The target was a peptidylprolyl isomerase: MGVPQLDGLEVVVLAEGTGTRETKRGDQIEVHYTGTLLDGTKFDSSRDPNRGDPLAFKVGSGQVIKGWDEGLLGMKVGEKRKLTISPELAYGNQAVGPIIKANSTLVFDTELVNIK

The starting antibody Fv, with its H: and L: chains each numbered sequentially, was: VH: DVQLQESGPSLVKPSQTLSLTCSVTGDSIGGYDMSWIRKFPGNRLEYMGYVLFFGSTYYNPSLKSRISITRDTSKNQYYLDLNSVTTEDTATYYCANFDLDYWGQGTLVTVSA VL: DIVLTQSPATLSVTPGNSVSLSCRASQSVDDYLHWYQQKSHESPRLLIKYASERLSGIPSRFSGSGSGTDFTLSINSVETEDFGMYFCQQSYSDFFTFGGGTKLEIK

Co-folded model of the target and the binder:
């Protein structure tokens, strides 16, 4: 059972990955994502025309918001997940940029591209 | 707690690009979204902009097309590029986390012919 | 831009006396107002967040008050280590701004 359970984090598997290796804390991973508010308003995507490269980081190590550090554990390469992340596991009572307002729930469509 | 250190040239000629690096080490809680701030002679602070861990950037409107802030997540480094500098860009440059509770030591950059 | 106006620009005080530093915002920032100290040759140091929340390790002689547009940083019984610059900063809007600073100096 690779899908994490945590209050304030909803994880929906949109597509299964392959192989047997699953992400664990400390893995260097590469992830494509599209971030939206609950109403669907997009604030960023690694797949925008001027981007294209997945985001690389060490999962479970505090290099990203808590909802990512927990929500991207137990993933297989090629797996896609929708993360719905409460403010407490994201930016809390702080507005970020012009789109993410204080106390925003964030939604990410994610795809695990690689585990290094 | 995170530890932040700015690095780059201390002298840049007018019209060139000022390029700085912020290296992030230590306990990374709270150190994933990064800001750049500068302090001018005369002690005025200016928030320059920030980059979120997933790549979104937001810039001070007064710096518009001159500024670029980026991140290399494999090196846990953050970069500031400020194009077309003038002597008015002479300042001490700081990186800090988004919440501004962890600051680097600052690096003085002088823009002079 | 939300403009933060700090007054006075310079405040001279004898150690042991108490002072109040003012920060006025051009529009309401609710309690999204933070206070920093910067001593000579040091980086800014966050003292008070959200108008009144003192950070761990900050002496209790520092306190913050206010909401909306008018904010005060109070230093009860100023010590010689307190001299330096003080800045307010707002995080209410999608882009942060700083006040112009108050220099606290020995009288």
């Amino acid at each position: 059972m690779g899908v994490p359970q945590l209050d304030g984090l909803e994880v929906v598997v949109l597509a299964e990955g392959t192989g047997t290796r699953e992400t664990k804390r400390g893995d260097q991973i590469e992830v494509h994502y599209t971030g939206t508010l609950l109403d669907g308003t997009k604030f960023d995507s690694s797949r925008d025309p001027n981007r294209g490269d997945p985001l690389a980081f060490k999962v479970g190590s505090g290099q990203v918001i808590k909802g990512w550090d927990e929500g991207l554990l137990g993933m297989k390469v090629g797996e896609k997940r929708k993360l719905t992340i409460s403010p407490e596991l994201a930016y809390g009572n702080q507005a970020v940029g012009p789109i993410i307002k204080a106390n925003s729930t964030l939604v990410f469509d994610t795809e695990l591209v690689n585990i290094k | 707690d995170v530890q932040l250190q700015e690095s780059g040239p201390s002298l840049v000629k007018p019209s060139q690009t000022l390029s700085l690096t912020c290296s992030v080490t230590g306990d990374s809680i709270g150190g994933y979204d990064m800001s750049w701030i500068r302090k001018f002679p005369g002690n005025r602070l200016e928030y320059m902009g920030y980059v979120l861990f997933f790549g979104s950037t937001y810039y001070n409107p007064s710096l518009k097309s001159r500024i670029s802030i980026t991140r290399d997540t494999s090196k846990n480094q953050y970069y500031l590029d400020l194009n077309s500098v003038t002597t008015e860009d002479t300042a001490t440059y700081y990186c800090a986390n988004f919440d501004l509770d962890y600051w680097g030591q600052g690096t003085l950059v002088t823009v002079s012919a | 831009d939300i403009v933060l106006t700090q007054s006075p620009a310079t405040l001279s005080v004898t150690p042991g006396n108490s002072v109040s530093l003012s920060c006025r915002a051009s529009q309401s920032v609710d309690d999204y107002l933070h206070w920093y100290q910067q001593k000579s040759h040091e980086s800014p140091r966050l003292l008070i967040k959200y108008a009144s929340e003192r950070l761990s390790g900050i002496p209790s002689r520092f306190s913050g008050s206010g909401s909306g547009t008018d904010f005060t940083l109070s230093i009860n019984s100023v010590e010689t280590e307190d001299f330096g610059m003080y800045f307010c900063q707002q995080s209410y809007s999608d882009f942060f701004t700083f006040g112009g600073g108050t220099k606290l100096e020995i009288k």

All structures and binding outcomes described here were computed, and none was measured in an experiment.

The first trial, H:Y58→F/L:F96→Q, was predicted to diminish binding. H:Y58 had rested against G97 and P98 of the target (whose residues carry no prefix), and L:F96 against Q94. Neither replacement held a steady contact, and a new hydrogen bond from L:Y50 to Q94 apparently did not compensate for the lost packing. The starting design remained the parent sequence.

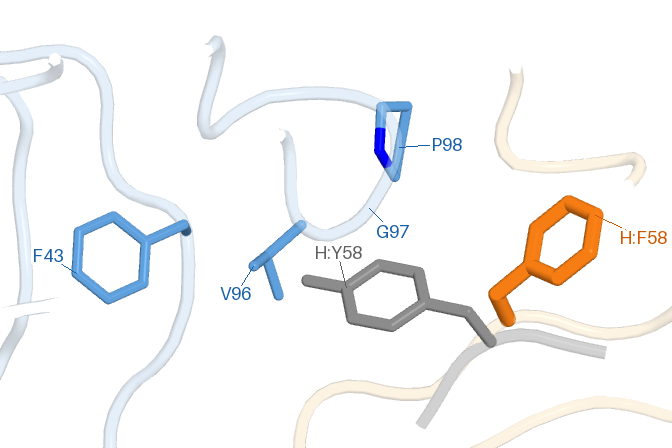
H:Y58→F near V96, G97 and P98, with the old side chain gray, the new one orange and target residues blue. Only one of the repeated predictions is pictured each time, with dashes for its possible hydrogen bonds; some don't hold up in repeat predictions, and the text doesn't count them.

With H:D33→R/H:G55→I/L:Y32→F, predicted affinity decreased sharply. The model could not place this variant reliably, so only the old contacts offered clues. H:D33 had hydrogen-bonded to Y91, and arginine reversed its charge. Isoleucine added bulk where H:G55 had skimmed Y33, D44 and R51, while L:Y32, which had bonded to the N93 backbone, lost its hydroxyl.

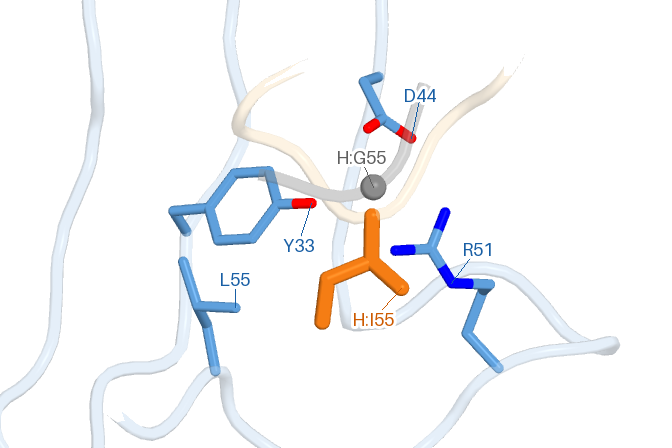
H:G55→I beside Y33, D44, R51 and L55, with the variant laid onto the parent's pose.

The calculation strongly disfavored H:S28→D/H:F53→L/L:Y32→Q and gave no dependable complex. H:F53 had occupied a hydrophobic patch formed by L55, V64, I65 and W68, which leucine might have filled less well. However, L:Y32 also gave up the ring that lay on N93, and a charge appeared near S61 and G62, so the cause remained open.

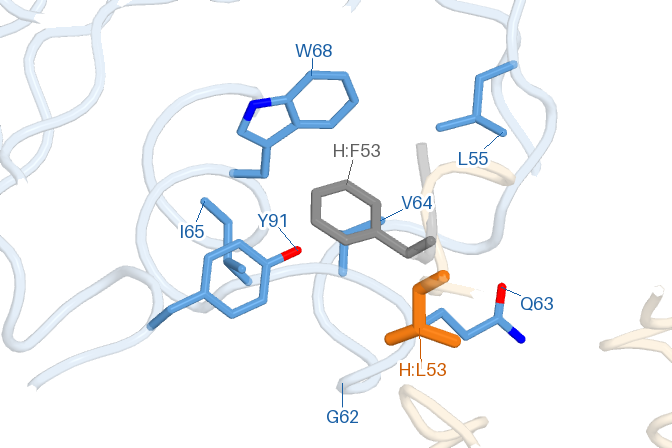
H:F53→L among L55, V64, I65, W68 and neighboring target residues.

H:Y32→N/H:F54→Y/H:G55→V was much less likely to bind, by the model, and its orientation was uncertain. H:Y32 had covered Q63 and V64, and the H:F54 ring had sat against Y33, F43 and D44. Adding a hydroxyl in that largely aromatic pocket, or a branched side chain next door, could have been as costly as losing the tyrosine.

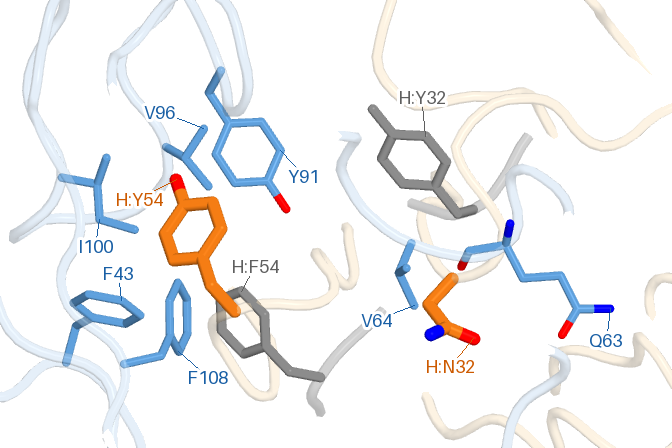
H:F54→Y and H:Y32→N with F43, Q63, V64 and Y91, the variant laid onto the parent's pose.

Predicted affinity decreased with H:Y32→V/H:Y58→L. H:V32 still reached Q63 but no longer V64, and H:L58 only grazed G97 where the tyrosine had covered G97 and P98. The bond from L:Y32 to the N93 backbone also disappeared. Both smaller side chains seemed to leave target surface uncovered.

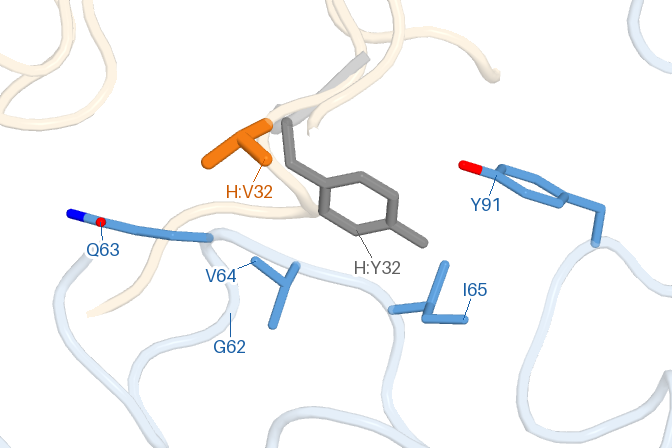
H:Y32→V beside G62, Q63, V64 and I65.

The pair H:Y32→L/L:F96→I was predicted to diminish binding severely, and no reliable binding mode emerged. It removed the rings that had met Q63 and V64 on one side of the site and Q94 on the other. Keeping both positions hydrophobic was evidently not enough.

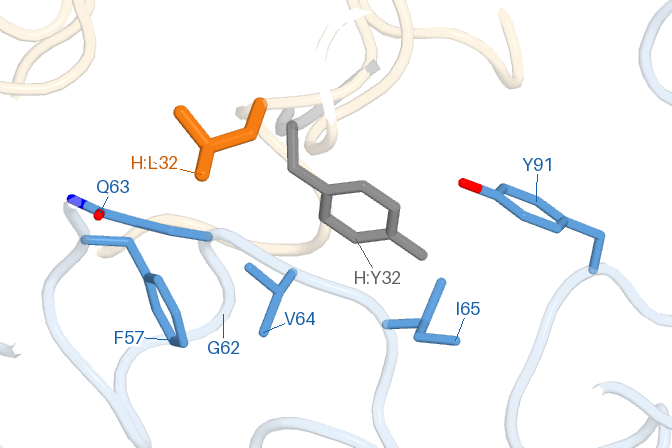
H:Y32→L near G62, Q63, V64 and I65.

H:F54→L, tried alone, was heavily disfavored by the calculation. The phenylalanine had packed against Y33, F43 and D44, with its backbone hydrogen-bonded to Y33 and R51. With leucine, the model no longer settled on a convincing complex, which suggested that this pocket needed a broad, flat side chain.

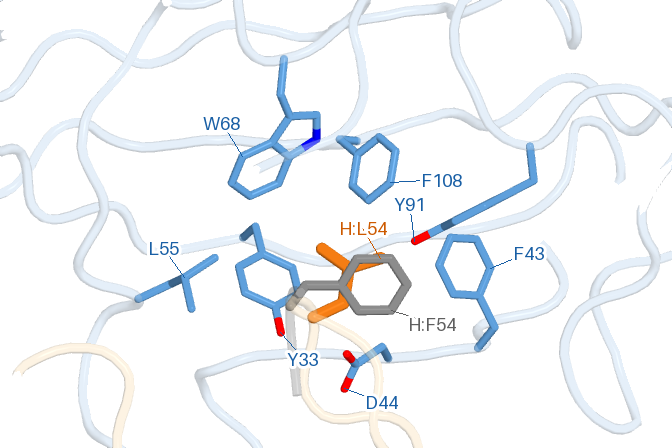
H:F54→L among Y33, F43, D44, Y91 and F108.

H:F54→W/L:D31→S was predicted to boost binding. H:W54 kept the old contacts, extended to Y91, I100 and F108, and added a hydrogen bond to D44. Position L:31 made no steady contact before or after, so fuller occupation of the pocket was the likelier explanation, although the substitutions were not tested separately. Both entered the parent sequence.

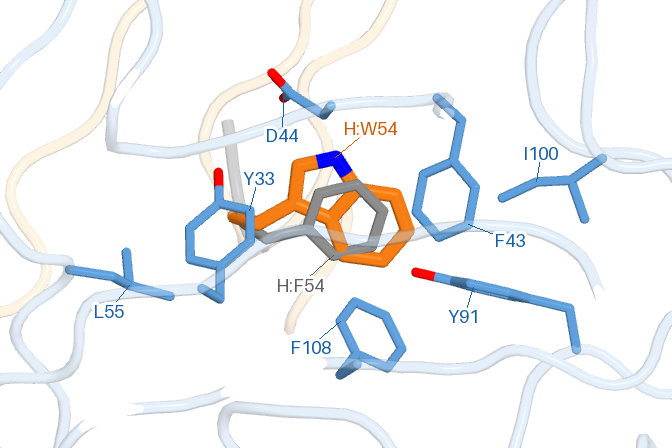
H:F54→W surrounded by Y33, F43, D44, Y91, I100 and F108.

Next came H:Y50→H/L:Y50→L, for which predicted affinity decreased steeply. H:Y50 had hydrogen-bonded to the G97 backbone, whereas the shorter histidine bonded to the V96 backbone, and L:L50 lost a faint contact with N93. The antibody shifted, gaining some packing, including on K58 and Y91, but pulling H:Y32 off V64 and I65 and breaking the bond from H:T73 to the A56 backbone. The tyrosine's reach may have helped hold the loops in register.

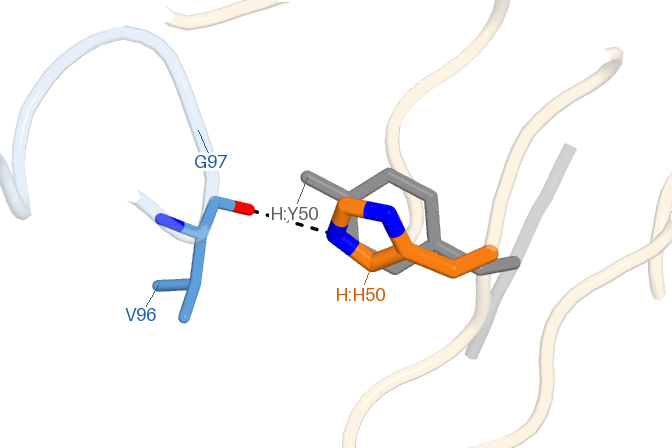
H:Y50→H beside V96 and G97.

The calculation favored H:S28→G/H:Y32→G/H:F98→Y. The glycines gave up a hydrogen bond to the S61 backbone and packing on Q63, V64 and I65, but the main chain of H:G31 and H:G32 now bonded directly to that of G62. Removing side chains plausibly let the loop approach more closely. H:Y98 stayed on Q94 and V96 and added a bond to the A95 backbone, and L:Y32 gained packing on N93, while H:W54 and H:S56 lost side-chain bonds to D44. All three substitutions were carried forward, their individual contributions unresolved.

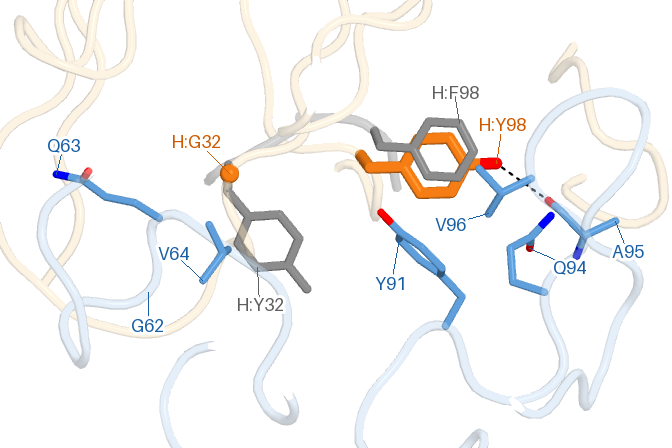
H:Y32→G and H:F98→Y with G62, Q63, V64, Q94, A95 and V96.

H:G30→E/H:G31→W made the antibody far less likely to bind, by the model. H:E30 only brushed S61 and G62, and H:W31 lost the glycine's backbone bond to G62. Across the interface, L:S91 let go of Q94, although H:W54 regained its bond to D44. Bulk in this loop appeared to disturb the fit well beyond the loop itself.

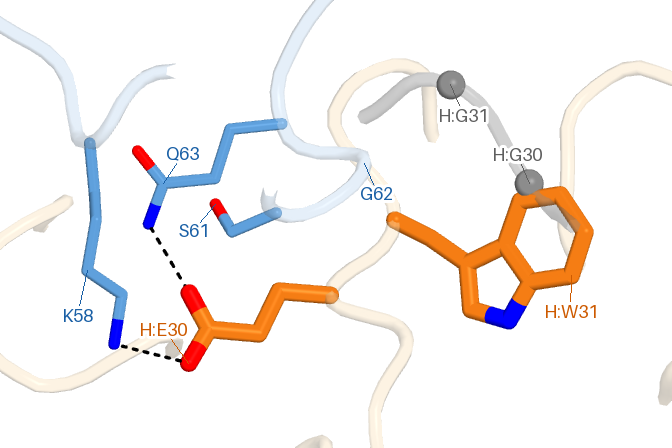
H:G31→W and H:G30→E near K58, S61, G62 and Q63, with the old binder laid onto the new pose.

For H:G28→D/H:G32→I, the prediction was greatly diminished binding. H:D28 made little contact, while H:I32 traded the backbone bond to G62 for packing on Q63, V64 and I65. Bonds to D44 returned and H:T73 gained one to Q63, but H:F53 came off L55, L:Y32 came off N93, and L:S91 lost its backbone bond to Q94. Local packing seemed to have come at the expense of the overall seating.

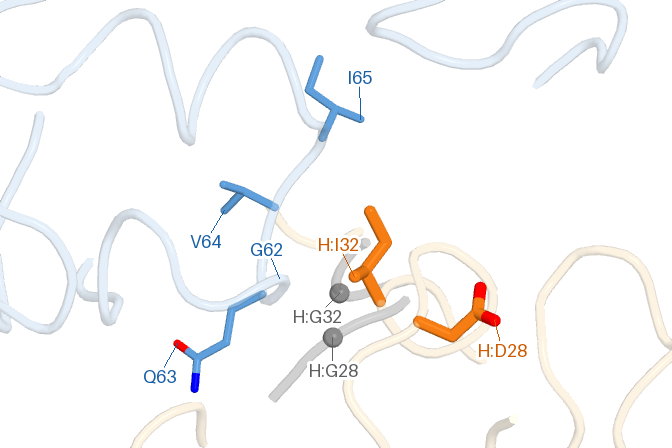
H:G32→I and H:G28→D alongside G62, Q63, V64 and I65.

Predicted affinity increased with the single substitution L:Y32→H, which joined the parent sequence. The smaller, polar ring packed on N93 as the tyrosine had, and L:D94 lost its packing on A95 and V96. These contacts did not explain the gain.

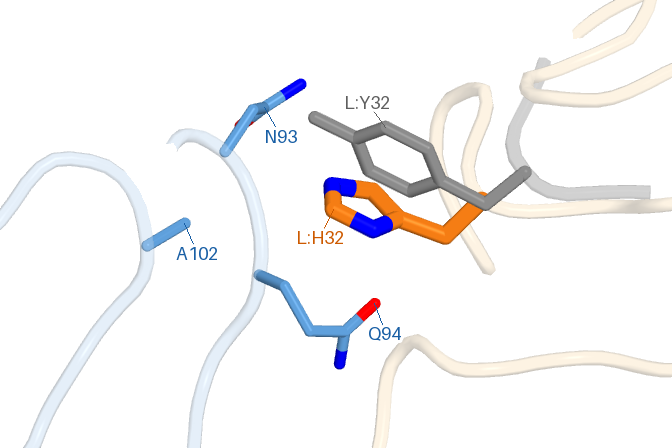
L:Y32→H near N93, Q94 and A102.

H:I29→S left predicted affinity essentially unchanged. Both residues lay at the fringe of the interface, just reaching G62, so this side chain probably contributed little. The parent sequence kept its isoleucine.

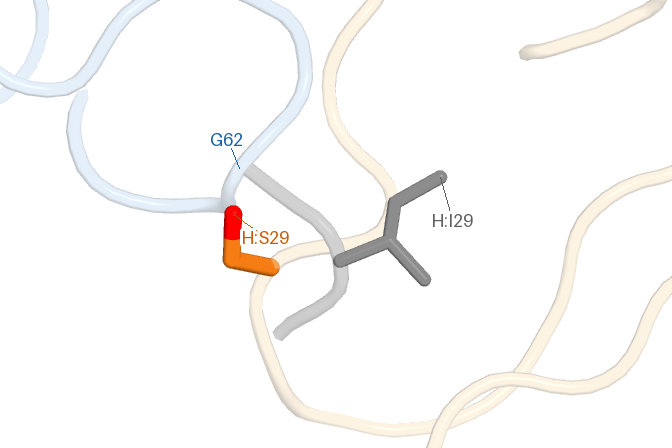
H:I29→S next to G62.

The combination H:G28→L/H:Y50→F/H:Y58→W was strongly disfavored by the calculation. H:L28 only skimmed S61 and G62. H:F50 leaned on V96 but, lacking a hydroxyl, could not bond to the G97 backbone, and H:W58 kept P98 while losing G97. As with H:Y50→H, a poor outcome accompanied loss of the G97 bond, although neither trial isolated it.

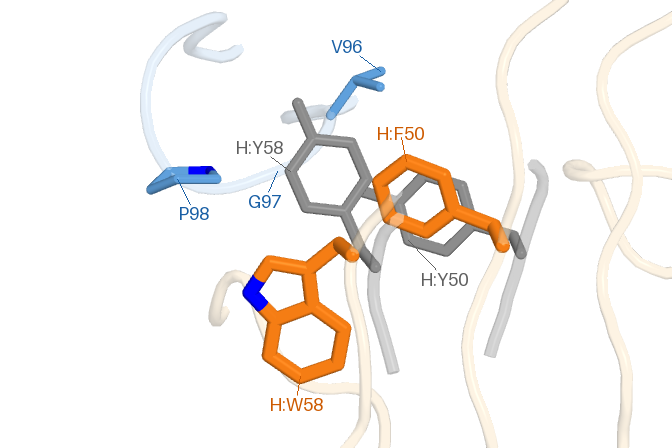
H:Y50→F and H:Y58→W against V96, G97 and P98.

H:G30→R/H:G32→D/H:Y98→W was predicted to diminish binding substantially. H:R30 made only glancing contacts, and H:D32 lay against Q63 without the backbone bond to G62. H:W98 kept Q94 and V96 and reached Y91, but lost the bond to the A95 backbone. The added bulk, and a restored bond from H:W54 to D44, apparently did not replace those links to the target's main chain.

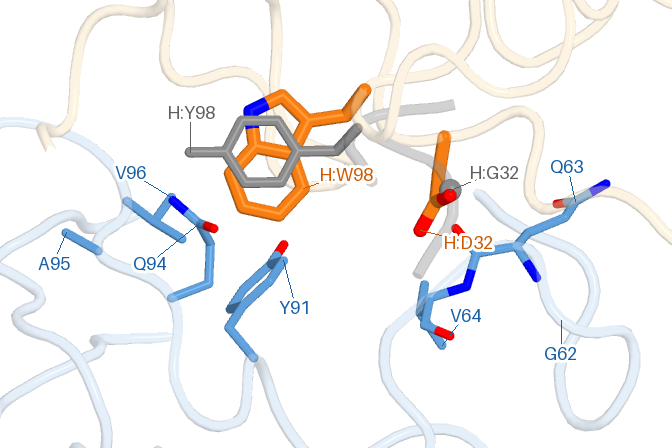
H:Y98→W and H:G32→D with G62, Q63, Y91, Q94, A95 and V96.

The best design overall carried H:S28→G/H:Y32→G/H:F54→W/H:F98→Y/L:D31→S/L:Y32→H. It had a confidently modelled interface and was far more likely to bind than the starting antibody, by the model.

Its sequence was: VH: DVQLQESGPSLVKPSQTLSLTCSVTGDGIGGGDMSWIRKFPGNRLEYMGYVLFWGSTYYNPSLKSRISITRDTSKNQYYLDLNSVTTEDTATYYCANYDLDYWGQGTLVTVSA VL: DIVLTQSPATLSVTPGNSVSLSCRASQSVDSHLHWYQQKSHESPRLLIKYASERLSGIPSRFSGSGSGTDFTLSINSVETEDFGMYFCQQSYSDFFTFGGGTKLEIK

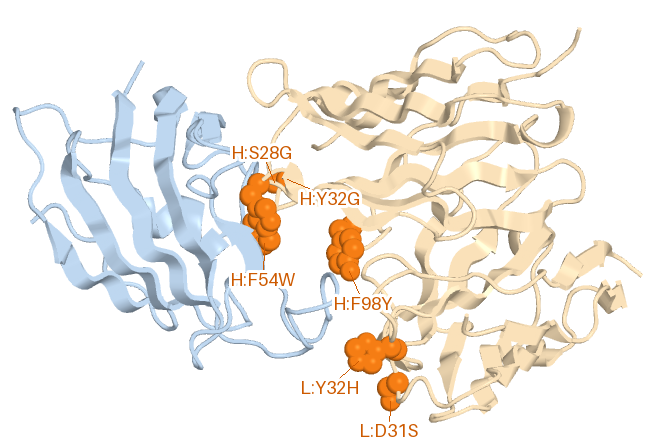
The whole final complex, with the target pale blue, the binder pale orange and side chains that differ from the start as orange spheres.

Taken together, the predictions favored an aromatic core in the second heavy-chain loop: H:W54 against Y33, F43, D44, Y91 and I100, and H:F53 against L55, V64, I65 and W68. They also favored polar groups able to reach the target's exposed backbone, with H:Y50 bonding to G97, H:Y98 to A95, H:T73 to A56 and L:Y50 to N93. H:D33 bonded to Y91 and L:S91 to Q94, while the rings of H:Y58, L:F96 and L:H32 covered G97 and P98, Q94, and N93, respectively. Opposite G62, the preferred loop was rich in glycine and bonded through its main chain.

The clearest thing to avoid was shrinking H:54 to leucine. Designs also fared worse in the calculation when they added bulk or charge at H:30 to H:32 or H:55, or replaced H:D33, H:Y50, H:F53, H:Y58 or L:F96, though those lessons came from combined substitutions and were less certain for any one position.